A minibinder against a Rhodospirillales alanine acetyltransferase

The starting design is a 91-residue minibinder that sets its beta strands against a largely loop-built surface of its target, an alanine acetyltransferase from Rhodospirillales. The structures and the effects described here all come from computation rather than experiment.

The target sequence is: MLLEGSCACGAVTFTVETPAPYPYCRCYCPDCRKTTGSGGFASWMVANADSLQVTGDDQLAKYHGECPDGHETPGARHFCRKCGSHLWFFDPRWPDDLHPFASAIDTPLPLPPKYVEYNLAHIAPWVPRPEAGPAHELCDGSYTVGMKEWHRRNGLAED

The starting binder is: GDEAANKLLGLTDAESKAYPIKGNTYSLRFKAKDKKEYEKVKKKLEEKAKKEGRPLRKYEDVDDDLGRYYLYVYASYDPEKKEYTALPAKN

In silico complex, binder last:
């Protein structure tokens, strides 16, 4: 499925293909909380990195963040330098995957059938903690399960 | 640096690090201190691609304003030979 996305000011627009147009991931880490100015988490999804097409790429900036354990992080959050809108995360350790922030997608997205709520160990004290249940997979730490495996585990496999 | 990664590009004393992806596949990061060193490393990869007759899988993370000069080369590792083999570009 082709997704269209943009920053708030319109200086950067992009298209990307996703096999599963669900904003199923919620990351509660300090970088996601601080860079998005959100209500405590960033909502994102997985897309095919090779399909990314960008207009206004001269207006992109990158933020690599700092790993809480002090290790250098290869991944970078890409954002519009004019308005600050965060658009996607890319980590060259997994070069096939792009992680668009759902907030940047203009294409209407359905509600996900299930959410993965992760990095909950870093949740800010003013953010309501999500409750465990059939629609919510909770992880205190990082989440490394790939999109294809996640869909298979949750009975969402494509035919 | 990583000696096997440096050997892949015919380099010595380059600042390199190997990141596991899946199985015996790695992302080899080459960190250059300045643009001149970066272009030297990049040229080595281009020479290797020419000799192999195919484009090689890479990612360039360059920002002149931040002084950030990283080249990522994707490779498979042979644990018996302790050597990397560069992967072809995907398209």
């Amino acid at each position: 499925m082709l997704l269209e996305g943009s920053c708030a000011c319109g200086a950067v627009t992009f298209t990307v293909e996703t096999p599963a147009p669900y904003p199923y991931c919620r990351c509660y880490c300090p970088d996601c909380r601080k860079t998005t100015g959100s209500g405590g988490f960033a909502s994102w999804m997985v897309a095919n990195a090779d399909s990314l097409q960008v207009t206004g790429d001269d207006q992109l900036a990158k933020y690599h963040g700092e790993c809480p354990d002090g290790h250098e992080t290869p991944g970078a959050r890409h954002f519009c330098r004019k308005c600050g809108s965060h658009l996607w995360f890319f980590d060259p350790r997994w070069p096939d995957d792009l992680h668009p922030f759902a907030s940047a997608i203009d294409t209407p997205l359905p509600l996900p059938p299930k959410y993965v709520e992760y990095n909950l160990a870093h949740i800010a004290p003013w953010v309501p903690r999500p409750e465990a249940g059939p629609a919510h997979e909770l992880c205190d730490g990082s989440y490394t399960v790939g999109m294809k495996e996640w869909h298979r585990r949750n009975g969402l496999a494509e035919d | 640096g990583d000696e096997a990664a440096n050997k892949l590009l015919g380099l010595t004393d380059a600042e390199s690090k190997a990141y596991p992806i899946k199985g015996n596949t790695y992302s080899l990061r080459f960190k250059a201190k300045d643009k001149k060193e970066y272009e030297k490393v990049k040229k080595k990869l281009e020479e290797k691609a020419k000799k192999e007759g195919r484009p090689l899988r890479k990612y360039e993370d360059v920002d002149d304003d931040l002084g950030r000069y990283y080249l990522y080369v994707y490779a498979s590792y042979d644990p018996e030979k302790k050597e990397y083999t560069a992967l072809p570009a995907k398209n």

Much of the contact involves the target loop carrying P92, R93 and P95. On the binder's first strand, Y19 lies against target R93 and I21 against target P95. On the third, Y59 covers target F90 and P92, while D61 forms a salt bridge with target K62. The fourth strand supplies R68 and Y70, hydrogen bonded to target H64 and E72 respectively, along with Y72 against target P92, and Y74, which bonds to that proline's backbone and rests on target P95. From the binder's loops, R57 and K90 both pair with target D96, and R57 also leans on target P95.

Each candidate is made from the working design, meaning the best so far, and compared with it. All mutations are in the binder.

Relative to the starting design, K90E seems to leave predicted complex formation unaffected. The loop lysine pairs with target D96, whereas the glutamate finds no lasting partner. That salt bridge appears dispensable, perhaps because binder R57 also serves the same aspartate. The working design keeps K90.

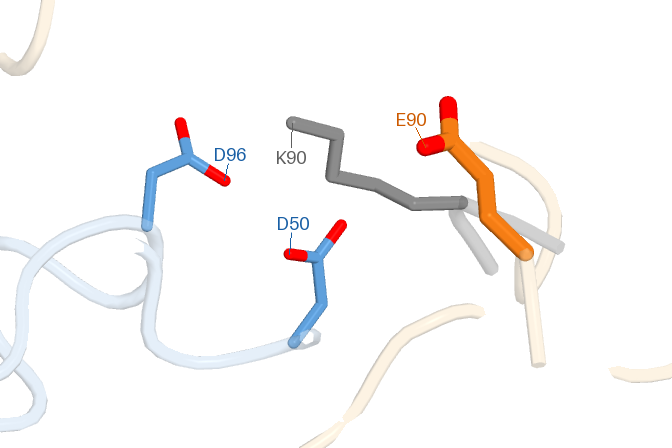
K90E is shown with target D50 and D96, with the old side chain in gray, the new one in orange and target residues in blue. In every panel, a dashed line is a polar contact in that particular model; the text follows the consensus of the predictions, so the two can differ.

Here's the deal with the Y74W candidate: it is predicted to bind worse. The fourth-strand tyrosine bonds to the backbone of target P92 while its ring meets target P95, and with tryptophan the complex can no longer be modelled reliably. The indole is bulkier and has no hydroxyl, so it probably cannot satisfy both contacts. Y74 stays.

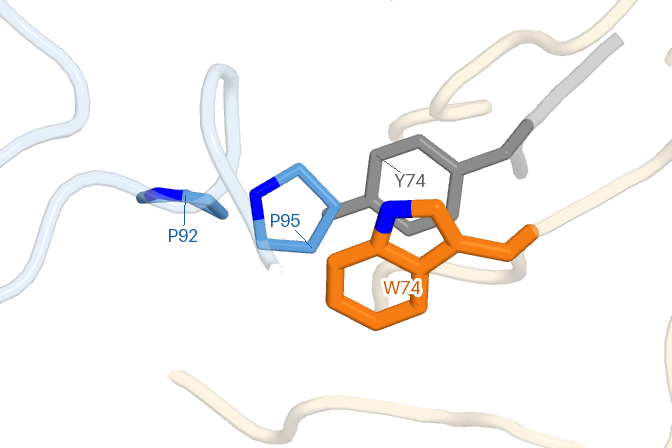
Y74W is shown with target P92 and P95.

It seems that Y19F, R57A, V62A and Y74L, placed together in the working design, are very unfavorable to predicted binding. The original side chains reach target R93 (from Y19), P95 and D96 (from R57), and P92 and P95 (from Y74), while binder V62 only grazes target K62. The candidate has no dependable placement. Losing polar groups and bulk around one target loop is a plausible cause, but no single mutation can be blamed, and none is kept.

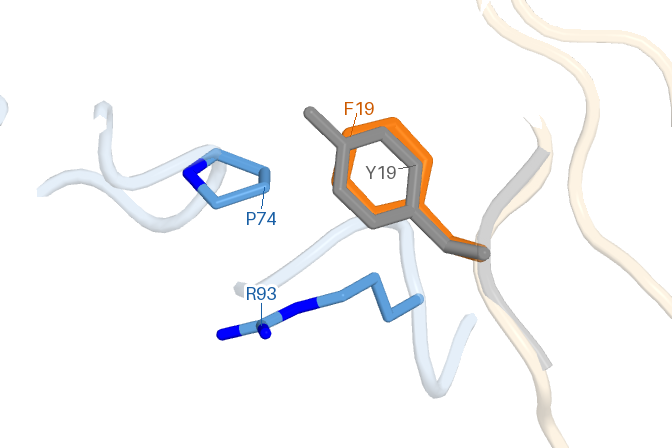
Y19F is shown with target P74 and R93, with the candidate laid onto the earlier design's pose.

Compared with the working design, R57L seems to strongly disfavor complex formation in the model. The loop arginine lays its long side chain along target P95 and ends in a salt bridge with target D96. Leucine offers neither the reach nor the charge, and the docking becomes uncertain. In this arrangement R57 evidently matters much more than binder K90, although they share a partner, and it is retained.

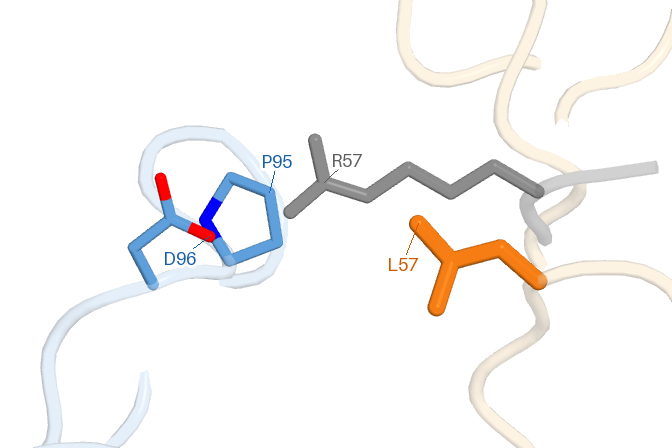
R57L is shown with target P95 and D96.

With K82G, the story is that predicted binding stays about the same. This position on the fifth strand makes no persistent contact with the target as either lysine or glycine, so the interface has little to gain or lose. The mutation is not carried forward.

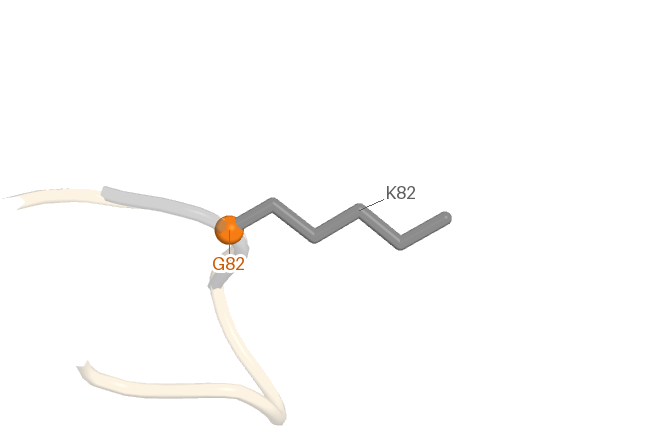
K82G is shown with the old binder laid onto the new pose and no target residue near enough to draw.

Y74M, placed in the working design, appears highly unfavorable to computed binding. Methionine is flexible and hydrophobic, but it cannot replace tyrosine's hydrogen bond to the backbone of target P92 or offer target P95 a flat ring, and no reliable complex emerges. Taken with the tryptophan result, this suggests that the site wants tyrosine's particular combination of shape and hydroxyl. Y74 again stays.

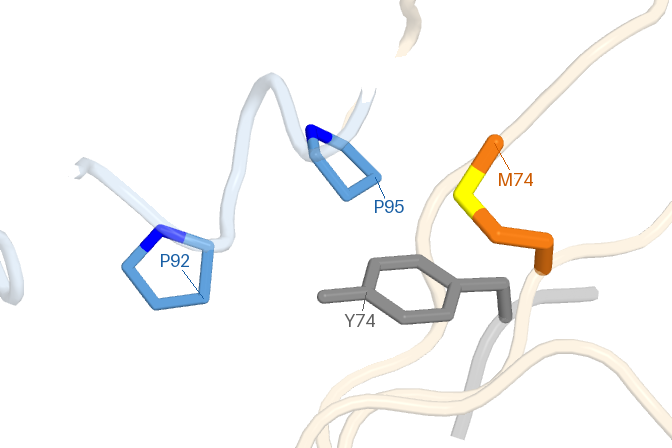
Y74M is shown with target P92 and P95.

Relative to the working design, Y59K, Y70F, Y72R and K90P together are predicted to disfavor the complex heavily. Binder Y59 and Y72 are the rings against target P92, with Y59 also covering target F90, while binder Y70 and K90 make polar contacts to target E72 and D96. The model cannot settle on a position for this candidate. Charged chains seem poor substitutes for rings on a nonpolar patch, although the four effects cannot be separated. All are dropped.

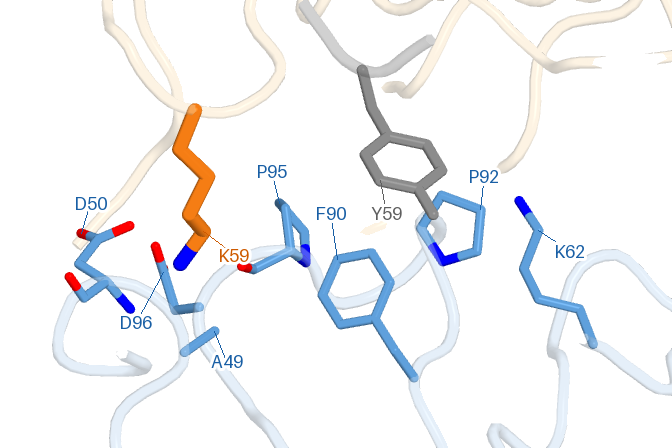
Y59K is shown with target A49, D50, K62, F90, P92, P95 and D96, with the candidate laid onto the earlier design's pose.

As for the Y72F candidate, it is predicted to bind better. On the fourth strand, the tyrosine touches target P92 without any hydrogen bond to the target. Phenylalanine keeps that contact and adds target P74. Presumably the hydroxyl has no useful job here, and a plain ring settles more comfortably between the prolines. Y72F enters the working design.

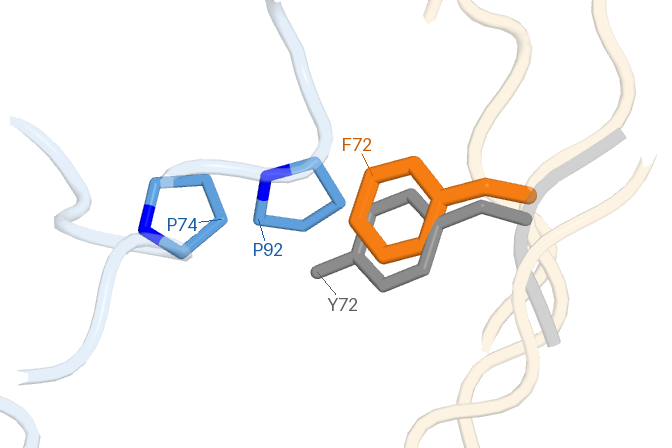
Y72F is shown with target P74 and P92.

It seems that K17L is inconsequential for predicted binding. Neither lysine nor leucine at this first-strand position holds a contact with the target, so the added hydrophobic surface apparently goes unused. K17 remains.

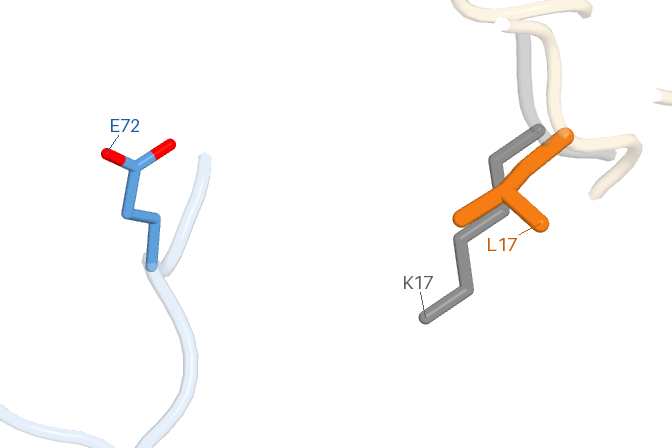
K17L is shown with target E72.

Set against the working design, R29E seems to favor complex formation in the model. The second-strand arginine has a salt bridge with target E72, whereas the glutamate merely brushes target P74. The gains are elsewhere: binder K31 takes over the pairing with target E72, binder R68 bonds to the backbone of target T73, and binder Y70 comes against target P74. Removing the arginine probably lets these neighbors arrange themselves better, which shows why a salt bridge should be judged with its surroundings. R29E joins Y72F in the working design.

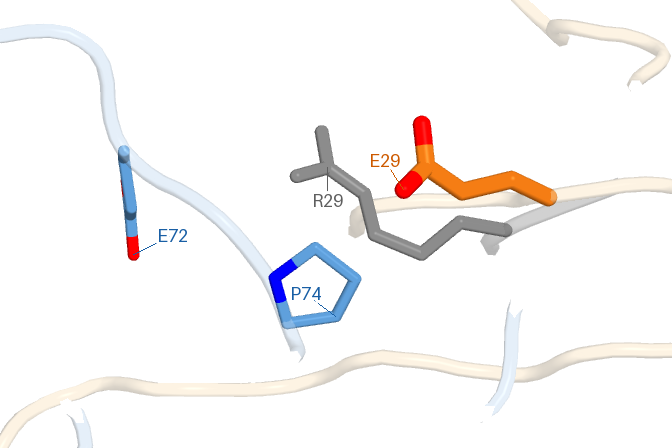
R29E is shown with target E72 and P74.

Here's how the S27D, R57L, Y59R and D61E candidate fares: it is predicted to bind far worse. In the working design, binder S27 touches target R93 and bonds to its backbone, while binder D61 engages target K62 and H64. Binder R57 and Y59 cover target P95, D96, F90 and P92 between them. No trustworthy pose survives the mutations. R57L was very damaging alone and could account for this, so we learn little about the other three. None is adopted.

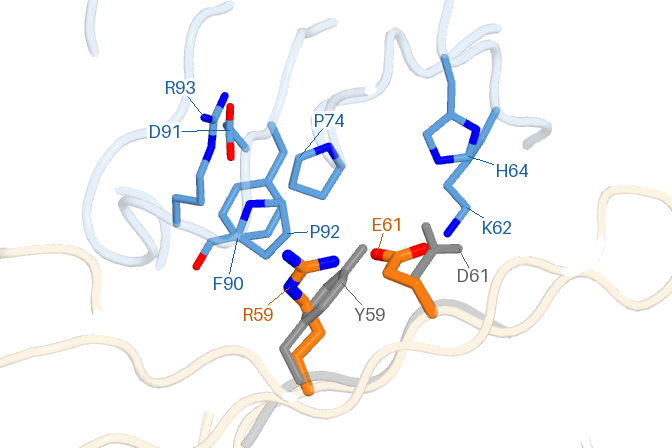
Y59R and D61E are shown with target K62, H64, P74, F90, D91, P92 and R93, with the candidate laid onto the earlier design's pose.

N24D, when placed in the working design, looks neutral for computed binding. This loop position has no regular partner on the target before or after, so the new negative charge has nothing obvious to act on. N24 is left in place.

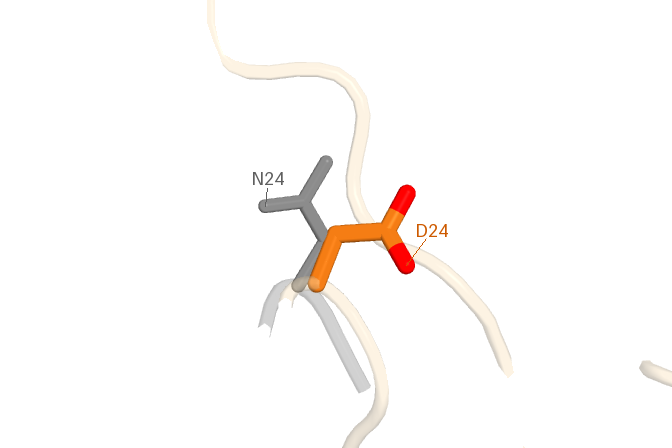
N24D is shown with no target residue near enough to draw.

Relative to the working design, R57V is predicted to disfavor complex formation. The short valine gives up the arginine's contacts with target P95 and D96. Binder R68 also loses its hydrogen bond to target H64, and binder K90 a salt bridge it has by now formed with target D50. As with leucine, the likely problem is lost length and charge, and these wider losses suggest that R57 helps steady the pose. It is kept.

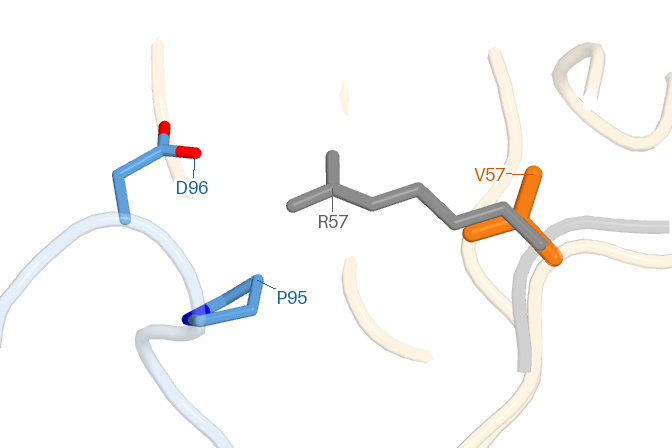
R57V is shown with target P95 and D96.

The deal with Y19R is that it is expected to bind far worse. The first-strand tyrosine lies against target R93, and although arginine still touches that residue, it brings positive charge up to positive charge. Binder S27 and F72 lose contacts with target R93, and binder Y70 comes away from target P74. Repulsion probably unsettles the whole neighborhood, so Y19 stays.

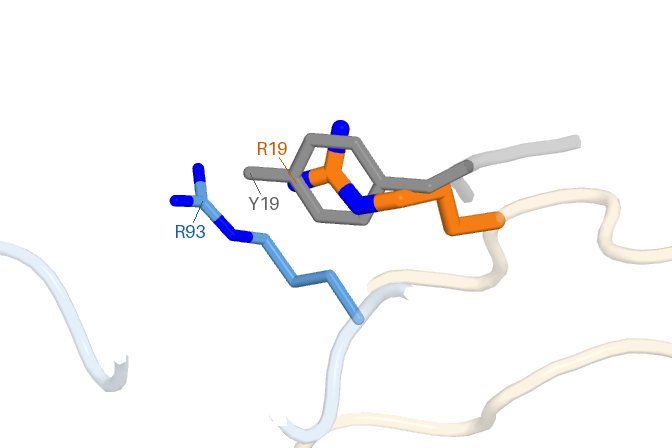
Y19R is shown with target R93.

It seems that I21L, S27L, L66N and Y70R, introduced together, are favorable to predicted binding. The binder shifts on the target. Its position 21 moves from target P95 to R93, and L27 trades serine's backbone hydrogen bond for nonpolar contact with target P92 and R93. Loop position 66 stays out of contact. Where binder Y70 bonded to target E72 and touched both it and P74, R70 still lies along target E72 and bonds to target H64 and the backbone of E72 and T73. Arginine's reach and hydrogen-bond donors plausibly suit that loop.

In the new pose, binder Y19 also gains target P74, and binder E29 touches and hydrogen bonds to target H71. Meanwhile, binder K31 lets go of target E72, and binder R57 of target P95 and D96, so the arginine's earlier role appears tied to the earlier pose. No one mutation can take the credit, and all four are carried forward.

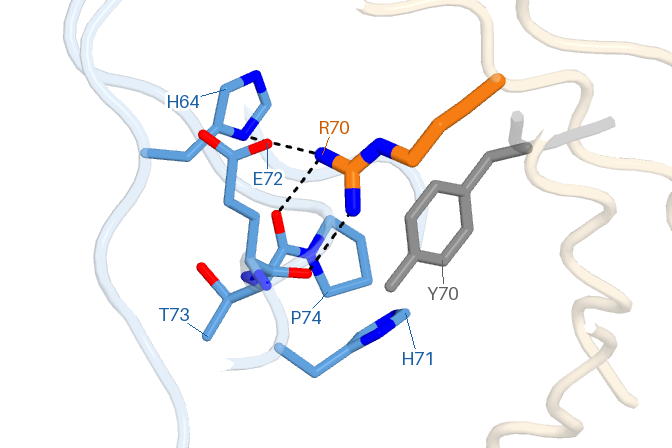
Y70R is shown with target H64, H71, E72, T73 and P74.

The best design overall therefore carries I21L, S27L, R29E, L66N, Y70R and Y72F. It is predicted to bind far better than the start, with a confidently modelled interface.

Its sequence is: GDEAANKLLGLTDAESKAYPLKGNTYLLEFKAKDKKEYEKVKKKLEEKAKKEGRPLRKYEDVDDDNGRYRLFVYASYDPEKKEYTALPAKN

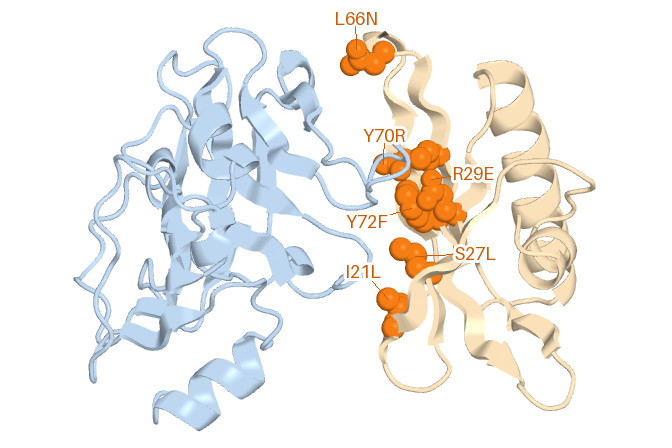
The final complex is shown with the target in pale blue, the binder in pale orange and the side chains that differ from the start as orange spheres.

For this target, the predictions favor aromatic and hydrophobic side chains over the prolines and their neighbors. Binder Y74 is best kept as tyrosine, bonding to the backbone of target P92 and resting on P95. Binder Y59 covers target F90 and P92, binder F72 meets target P74, and binder Y19, L21 and L27 gather around target R93.

Beside that patch, the favored design is polar. Binder R70 bonds to target H64 and the backbone of E72 and T73, and binder R68 pairs with target E72, despite lying near the like charge of target K62. Acidic binder residues complete the interface, with D61 at target K62 and H64, E29 at target H71, and D65 at target R81.

The predictions argue against a positive charge at binder position 19, tryptophan or methionine at 74, and a shorter hydrophobic residue at 57 while that arginine engages target P95 and D96. The substitutions tried at binder positions 17, 24 and 82, and the lone charge reversal at 90, make little predicted difference.